A minibinder against ribosomal protein L11 methyltransferase

A lone tryptophan sat on a strand at our site, among glutamates and arginines, with small, oily helix residues elsewhere on the surface. The target was the 50S ribosomal protein L11 methyltransferase from Xanthomonadaceae, possibly just one domain of it. Every structure and effect on binding you will meet here came from computation, with nothing measured.

Here is the target: ERLGGGDVLDFGCGSGILALAALKLGAVYAVGVDNDPQALLASRENALRNRVAERLEVYLPAEAPVRRYPVVVANILASTLVALAERLAGYVAPGGRLALSGILRGEEEEVLRCYAVWLDVLGCEEEDGWIRIDGVRRC

And here is the 68-residue starting binder: MSRRRWRRFVEILSTAILYHPPPPSSDSVELVFVEPLPDGIKVRFERDGRVAVIVVDADGRLRRRRRR

Predicted complex (target, then binder):
Amino acid sequence: ERLGGGDVLDFGCGSGILALAALKLGAVYAVGVDNDPQALLASRENALRNRVAERLEVYLPAEAPVRRYPVVVANILASTLVALAERLAGYVAPGGRLALSGILRGEEEEVLRCYAVWLDVLGCEEEDGWIRIDGVRRC
Amino acid sequence: MSRRRWRRFVEILSTAILYHPPPPSSDSVELVFVEPLPDGIKVRFERDGRVAVIVVDADGRLRRRRRR
């Protein structure tokens, strides 16, 4: 089963877990972005451990390619999601998908209000006090 | 991508993410191993000598196993 054969952006990639999961679920290629150079190293090392190193590139935010992606995922704190909303939405191709997590119960209304400018929201779900939001980028 | 396929993808990825929240500042290295399953994904984390396993199954349920 494939993600439609497109690329995924993992913003705030950390150890690379989301990028790696996307690749194992059928994404063709993944890009990870993180402020921490140690996260970039960890992501590359984990990509090697998972035999997908040639399908992952990672960058500091300033060095990331200027492009849009059919799928963007971000597991970062809600305050950061709000602060960077324009940048994150800008990575999503029109009609593309965005999934946001790292949001605690009680924080979801601010994130929803912020992203409603760019997204048609498909879901807002909670598990164990953590919220995930996903949607489709409007033109 | 179909809406059904997207929803399943989001449930699998986001469910795994919910069990692995954004970490606080740390210089620890996290080792990650990912194994696809027919209707899901198995993820194993190792950090600071601790091991956690998350399985997201066909129902989208998150399961955790701890090893010593």

The binder met the target with a helix, a long loop and a sheet. Each trial mutated the best design so far.

We began with p.Ala16Ile, which basically pushed predicted binding upward. The binder's helical alanine had made no steady contact, whereas isoleucine reached target Leu18, and the pose shifted. The larger hydrophobic side chain probably covered surface that a methyl group could not. We kept it.

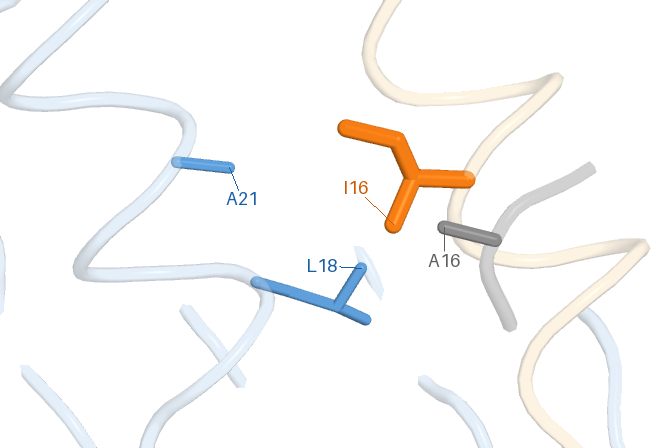
Binder p.Ala16Ile near target Leu18 and Ala21, with the old side chain gray, the new one orange and target residues blue. These views use one predicted model apiece and draw its polar contacts as dashes; the text counts only contacts that most of the models share.

Next, p.Ile17Leu/p.Tyr19His/p.Pro36Tyr/p.Ile41Met rendered the modelled binder less sticky, and was dropped. Leucine at helix position 17 lost target Val73, and histidine lost the hydrogen bond that tyrosine had made to target Glu127. Either loss might have mattered, though the sheet mutations also altered packing around target Lys24 and Leu25.

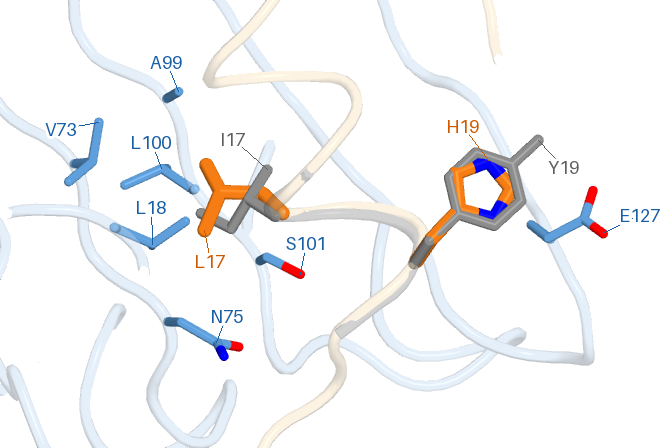
Binder p.Ile17Leu/p.Tyr19His with target Leu18, Val73, Asn75, Ser101 and Glu127.

Under p.Met1Gly/p.Leu13Arg/p.Glu30Asp/p.Phe45Glu, predicted binding was impaired, so we moved on without it. Binder Leu13 had rested on target Ala21, Ala22 and Leu25. Arginine turned toward target Ser101 and hydrogen-bonded there, but put a charge in oily surroundings, plausibly at a cost. Binder position 45 also lost target Ile17, and the shorter Asp30 lost the hydrogen bond to target Ser15.

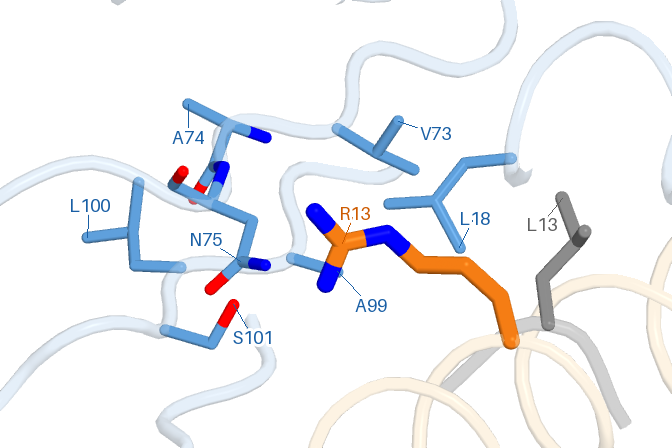
Binder p.Leu13Arg with target Leu18, Val73, Ala99 and Ser101.

Carrying p.Leu31Phe/p.Gly40Tyr/p.Ile41Met, the computed complex appeared far less stable than the best design so far, and we discarded it. Phenylalanine leaned on target Arg49, methionine traded target Ala21 for Lys24, and loop position 40 stayed out of contact. These contacts hardly explained such a fall; losing a flexible glycine may have strained the binder itself.

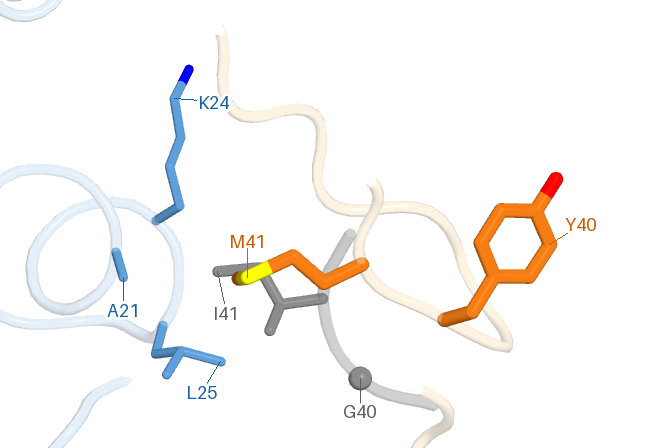
Binder p.Gly40Tyr/p.Ile41Met near target Ala21, Lys24 and Leu25.

With p.Val29Tyr/p.Glu30Pro, the prediction for binding went up. In the binder's loop, valine had found no steady partner, but tyrosine lay against target Gly14, Ser15, Gln38, Ala39 and Ala42 and hydrogen-bonded to Asp36. Small residues like these leave room for a flat ring. Proline gave up the hydrogen bond to target Ser15, kept the backbone bond to Asn46, and perhaps stiffened the loop. The pose shifted, and both mutations stayed, their contributions unseparated.

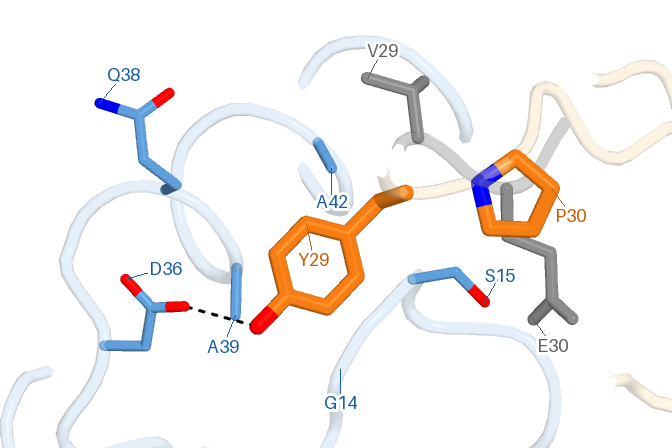
Binder p.Val29Tyr/p.Glu30Pro with target Gly14, Ser15, Asp36, Gln38, Ala39 and Ala42.

In the model, p.Arg7Lys/p.Ile16Met/p.Leu31Phe/p.Pro36Ile made the binder less sticky, and was not kept. Methionine spread from target Ile17 onto Leu18 and Ala21, and isoleucine added target Leu25, while binder Leu18 slipped off the target's tryptophan, Trp130. Notice that wider contact did not guarantee a gain; the cause remained unclear.

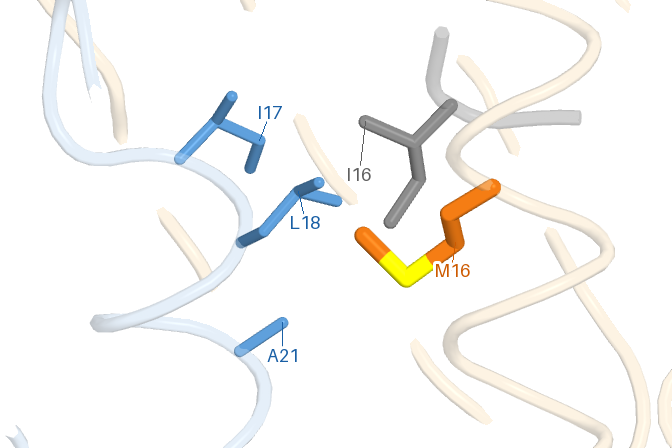
Binder p.Ile16Met with target Ile17, Leu18 and Ala21.

Predicted binding under p.Trp6Arg/p.Phe9Ile/p.Ile17Met was improved. All three lay in the binder's helix, and the pose moved again. Arginine lost tryptophan's hydrogen bond to target Asp134 but made one to the Gly95 backbone, and isoleucine settled on target Ala22 and Ala27. Methionine reached beyond target Leu18 and Asn75 to Val73, Ala74, Ala99, Leu100 and Ser101. Its long, flexible chain seemed suited to that pocket, although nothing isolated its effect. All three went forward.

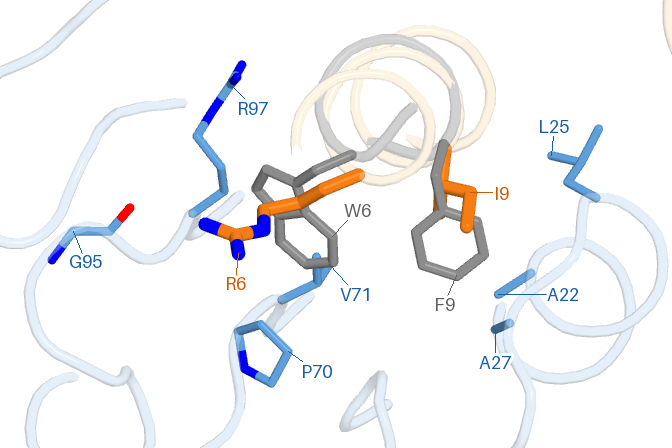
Binder p.Trp6Arg/p.Phe9Ile, the old binder laid onto the new pose, with target Ala22, Ala27, Val71, Gly95 and Arg97.

Carrying p.Ile12Val/p.Phe33Leu/p.Val43Ile, the modelled complex appeared about as stable as the best design so far, which stood. Binder positions 12 and 43 still touched target Leu25 and Ile17 respectively, while leucine merely grazed target Arg49 and Asn50. Modest hydrophobic swaps seemed tolerable here.

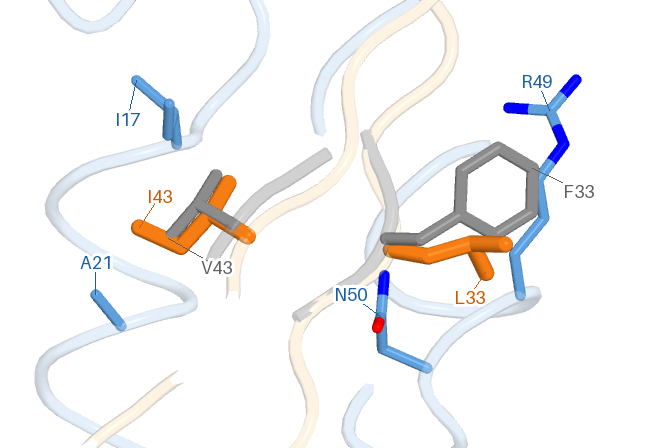
Binder p.Phe33Leu/p.Val43Ile with target Ile17, Ala21, Arg49 and Asn50.

On its own, p.Val34Trp pushed predicted binding sharply downward, and we left it behind. Like valine, tryptophan touched target Lys24 and kept the strand's backbone bond to Asn50, but it also pressed on Asn50, and binder Pro36 lost target Lys24. The ring was probably too bulky for this spot.

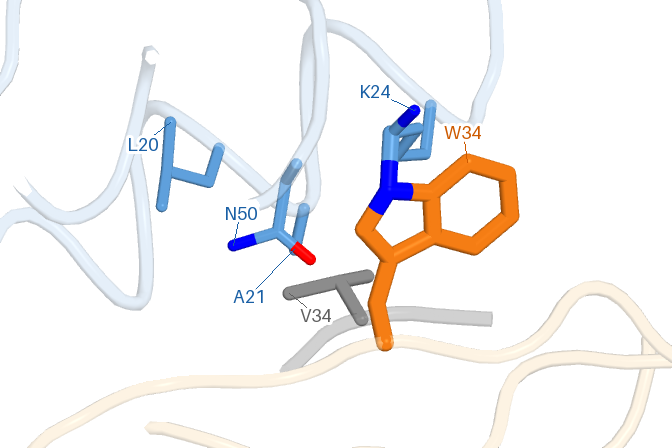
Binder p.Val34Trp with target Leu20, Ala21, Lys24 and Asn50.

On the same strand, p.Leu31Glu left the modelled binder no more or less sticky, and was not adopted. Leucine had lain against target Arg49, and glutamate added a salt bridge. Such pairs compete with water, which may be why it bought nothing.

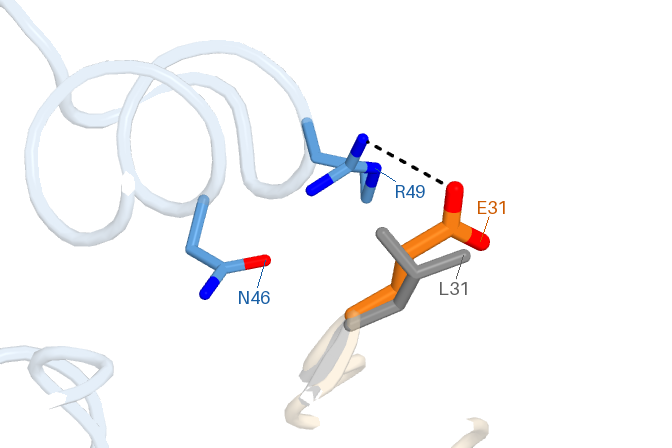
Binder p.Leu31Glu with target Asn46 and Arg49.

Under p.Ile12Glu/p.Met17Leu/p.Pro22Lys, predicted binding was severely impaired, so none was retained. Glutamate set a charge against target Leu25, leucine lost target Val73, Ala74, Ala99 and Leu100, and lysine in the loop lost target Asn75 and Gly102. Each was a plausible culprit, spoiling a nonpolar contact.

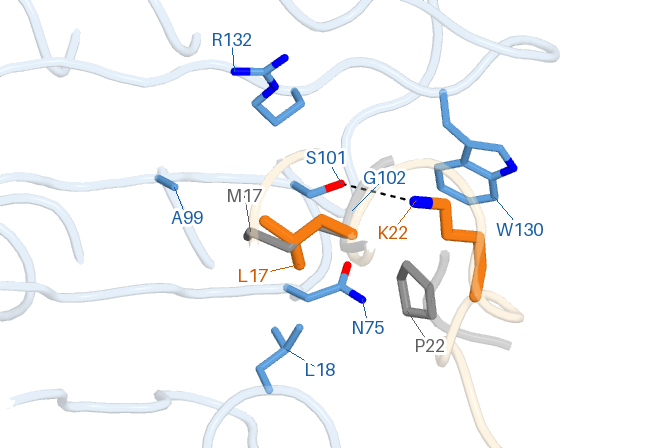
Binder p.Met17Leu/p.Pro22Lys with target Leu18, Asn75, Ala99, Gly102 and Trp130.

With p.Met1Ile/p.Ile16Trp/p.Pro21Ala aboard, the computed complex looked much less stable than the best design so far, and was rejected. The binder's first residue lost target Pro70, while alanine still touched target Trp130. Tryptophan met the same target Ile17 and Leu18 as isoleucine, but binder Phe45 lost target Ile17. Crowding was a possible explanation.

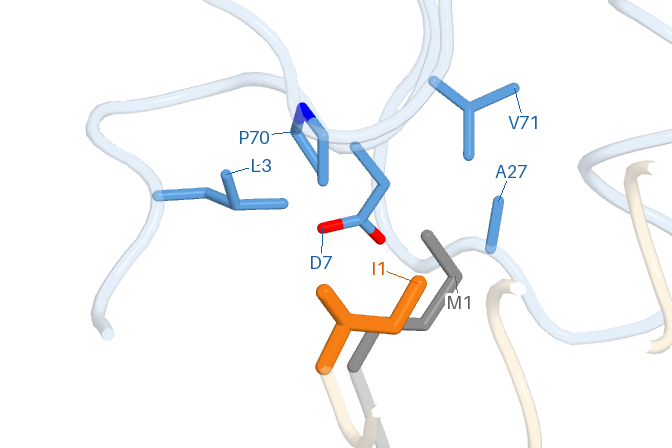
Binder p.Met1Ile with target Asp7, Pro70 and Val71.

Basically, p.Arg7Ala/p.Leu18Ile moved predicted binding nowhere, and we passed over it. Binder position 7 only brushed target Arg97 either way. Isoleucine exchanged target Glu125 and Glu126 for Trp130 and Arg132, apparently an even trade.

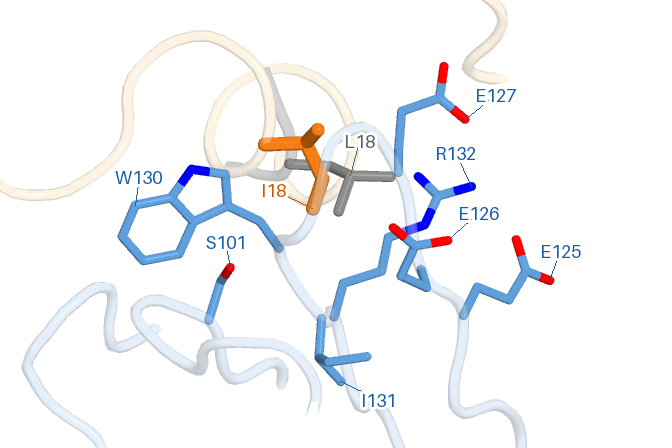
Binder p.Leu18Ile with target Glu125, Glu126, Glu127, Trp130 and Arg132.

In the model, p.Leu31Asp made the binder about as sticky as before, and was set aside. Aspartate formed the salt bridge to target Arg49 that leucine could not, yet, as with glutamate, charge pairing alone brought no clear benefit.

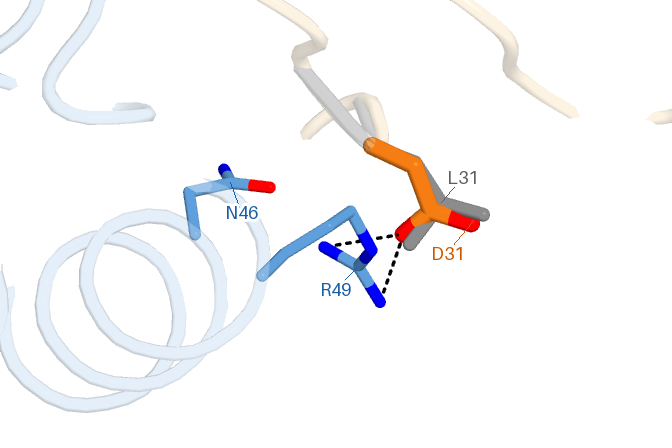
Binder p.Leu31Asp with target Asn46 and Arg49.

Predicted binding under p.Arg6Gln/p.Met17Ser/p.Tyr19Pro/p.Phe45Trp was impaired, and the set was dropped. Glutamine kept only target Val71, while tryptophan still met target Ile17. Serine hydrogen-bonded to target Ser101 but vacated much of methionine's pocket. Proline lost target Glu127 and may have disturbed the helix, so the blame could not be assigned.

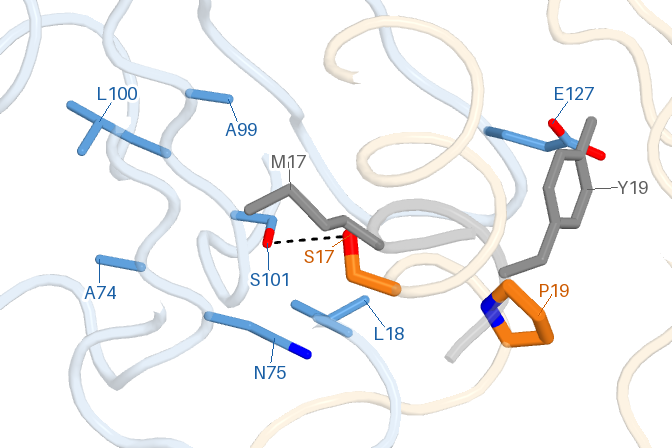
Binder p.Met17Ser/p.Tyr19Pro with target Leu18, Asn75, Ala99, Ser101 and Glu127.

Carrying p.Arg6His/p.Arg7Asp, the modelled complex appeared as stable as the best design so far, which we retained. Histidine lost target Arg97 and the Gly95 backbone bond, while aspartate gained a salt bridge to that arginine. The changes may have cancelled, or both mattered little.

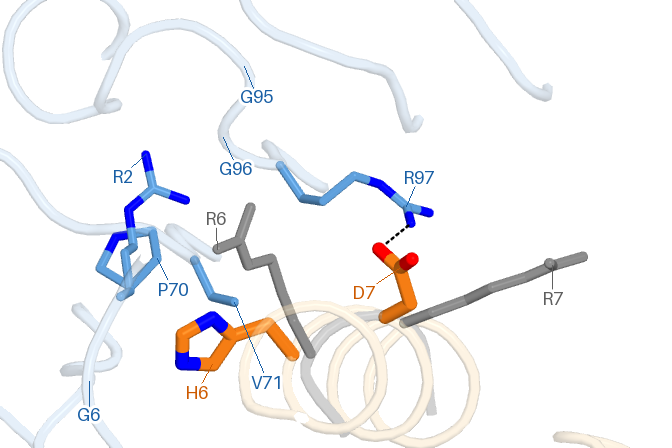
Binder p.Arg6His/p.Arg7Asp with target Pro70, Val71, Gly95 and Arg97.

Then p.Phe33Val nudged predicted binding neither up nor down, and was not taken up. Valine rested on target Arg49 as phenylalanine had, suggesting that this strand position needed no ring.

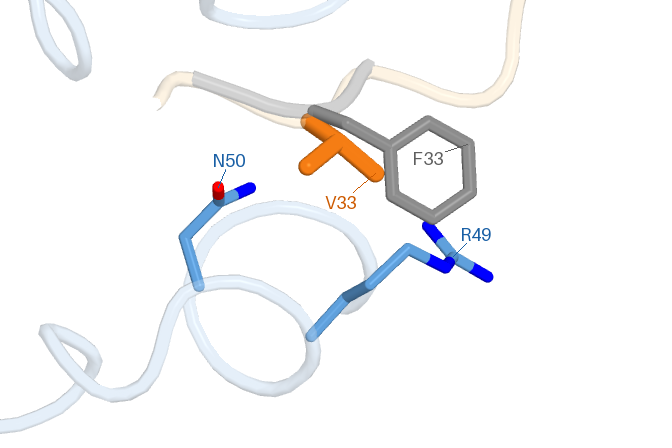
Binder p.Phe33Val with target Arg49 and Asn50.

With p.Ser14Arg/p.Leu18His/p.His20Gly, the binder's computed stickiness was about unchanged, so the best design so far stood. Arginine bridged to target Glu125 and Asp134 but sat near the like-charged Arg132, and histidine hydrogen-bonded to the target's Glu127 backbone. Glycine lost target Ile17 and the backbone bond to Asn75. Gains and losses perhaps balanced.

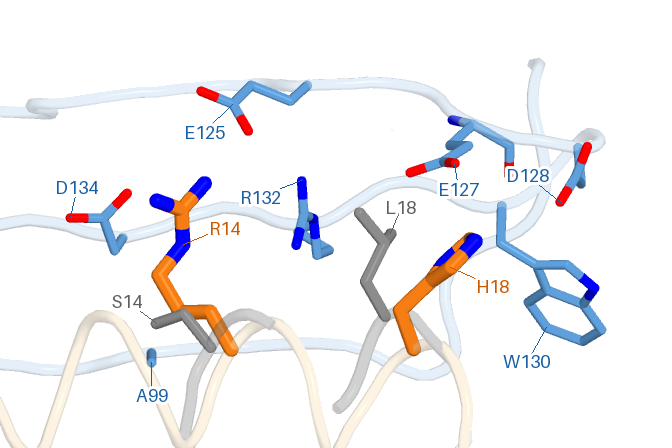
Binder p.Ser14Arg/p.Leu18His with target Glu125, Glu127, Trp130, Arg132 and Asp134.

Under p.Ser14Gly/p.Ser26Pro/p.Leu31Asp/p.Ala58Asn, predicted binding was improved, and all four were kept. Glycine eased away from target Arg132, aspartate paired with target Arg49, and binder Glu11 gained a salt bridge to target Arg97. The proline and asparagine, both in loops, had no steady target contact. Since the aspartate alone had been neutral, the gain presumably needed its companions, perhaps through loop shape; the contacts did not settle it.

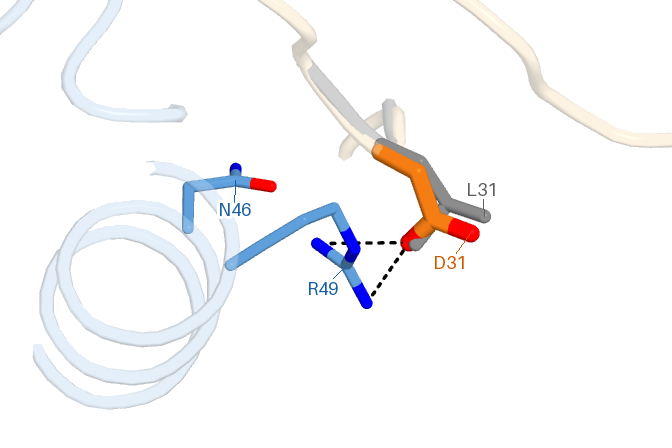
Binder p.Leu31Asp with target Asn46 and Arg49.

That gave us the best design overall, with a confidently modelled interface and predicted binding far better than at the start.

Its sequence was: MSRRRRRRIVEILGTIMLYHPPPPSPDSYPDVFVEPLPDGIKVRFERDGRVAVIVVDNDGRLRRRRRR

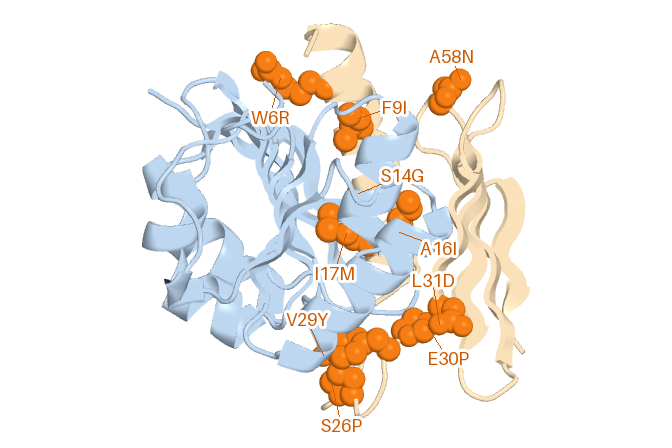
The whole final complex, target pale blue and binder pale orange, with side chains that differ from the start as orange spheres.

So what did this target want? The predictions favored a hydrophobic helix face on the binder, with Ile9, Ile12, Leu13 and Ile16 covering the target helix from Ile17 to Leu25. Isoleucine at 16 was the one gain traced to a single mutation. They also favored designs with Met17 reaching toward target Ala99 and Ser101, Tyr19 bonded to target Glu127, Pro21 and Pro22 against target Trp130 and Asn75, and Tyr29, beside Pro30, bonded to target Asp36. Along the binder's strand, backbone bonds held target Asn46 and Asn50, and compact valine suited position 34.

The predictions argued most clearly against tryptophan at binder position 34. Less certainly, because the mutations came in groups, they disfavored charges at 12, 13, 22 and 45, larger residues at 16, leucine or serine at 17, and replacing Gly40. Binder positions 7, 18 and 33 were forgiving, and a salt bridge to target Arg49 was tolerated but, by itself, earned no predicted gain.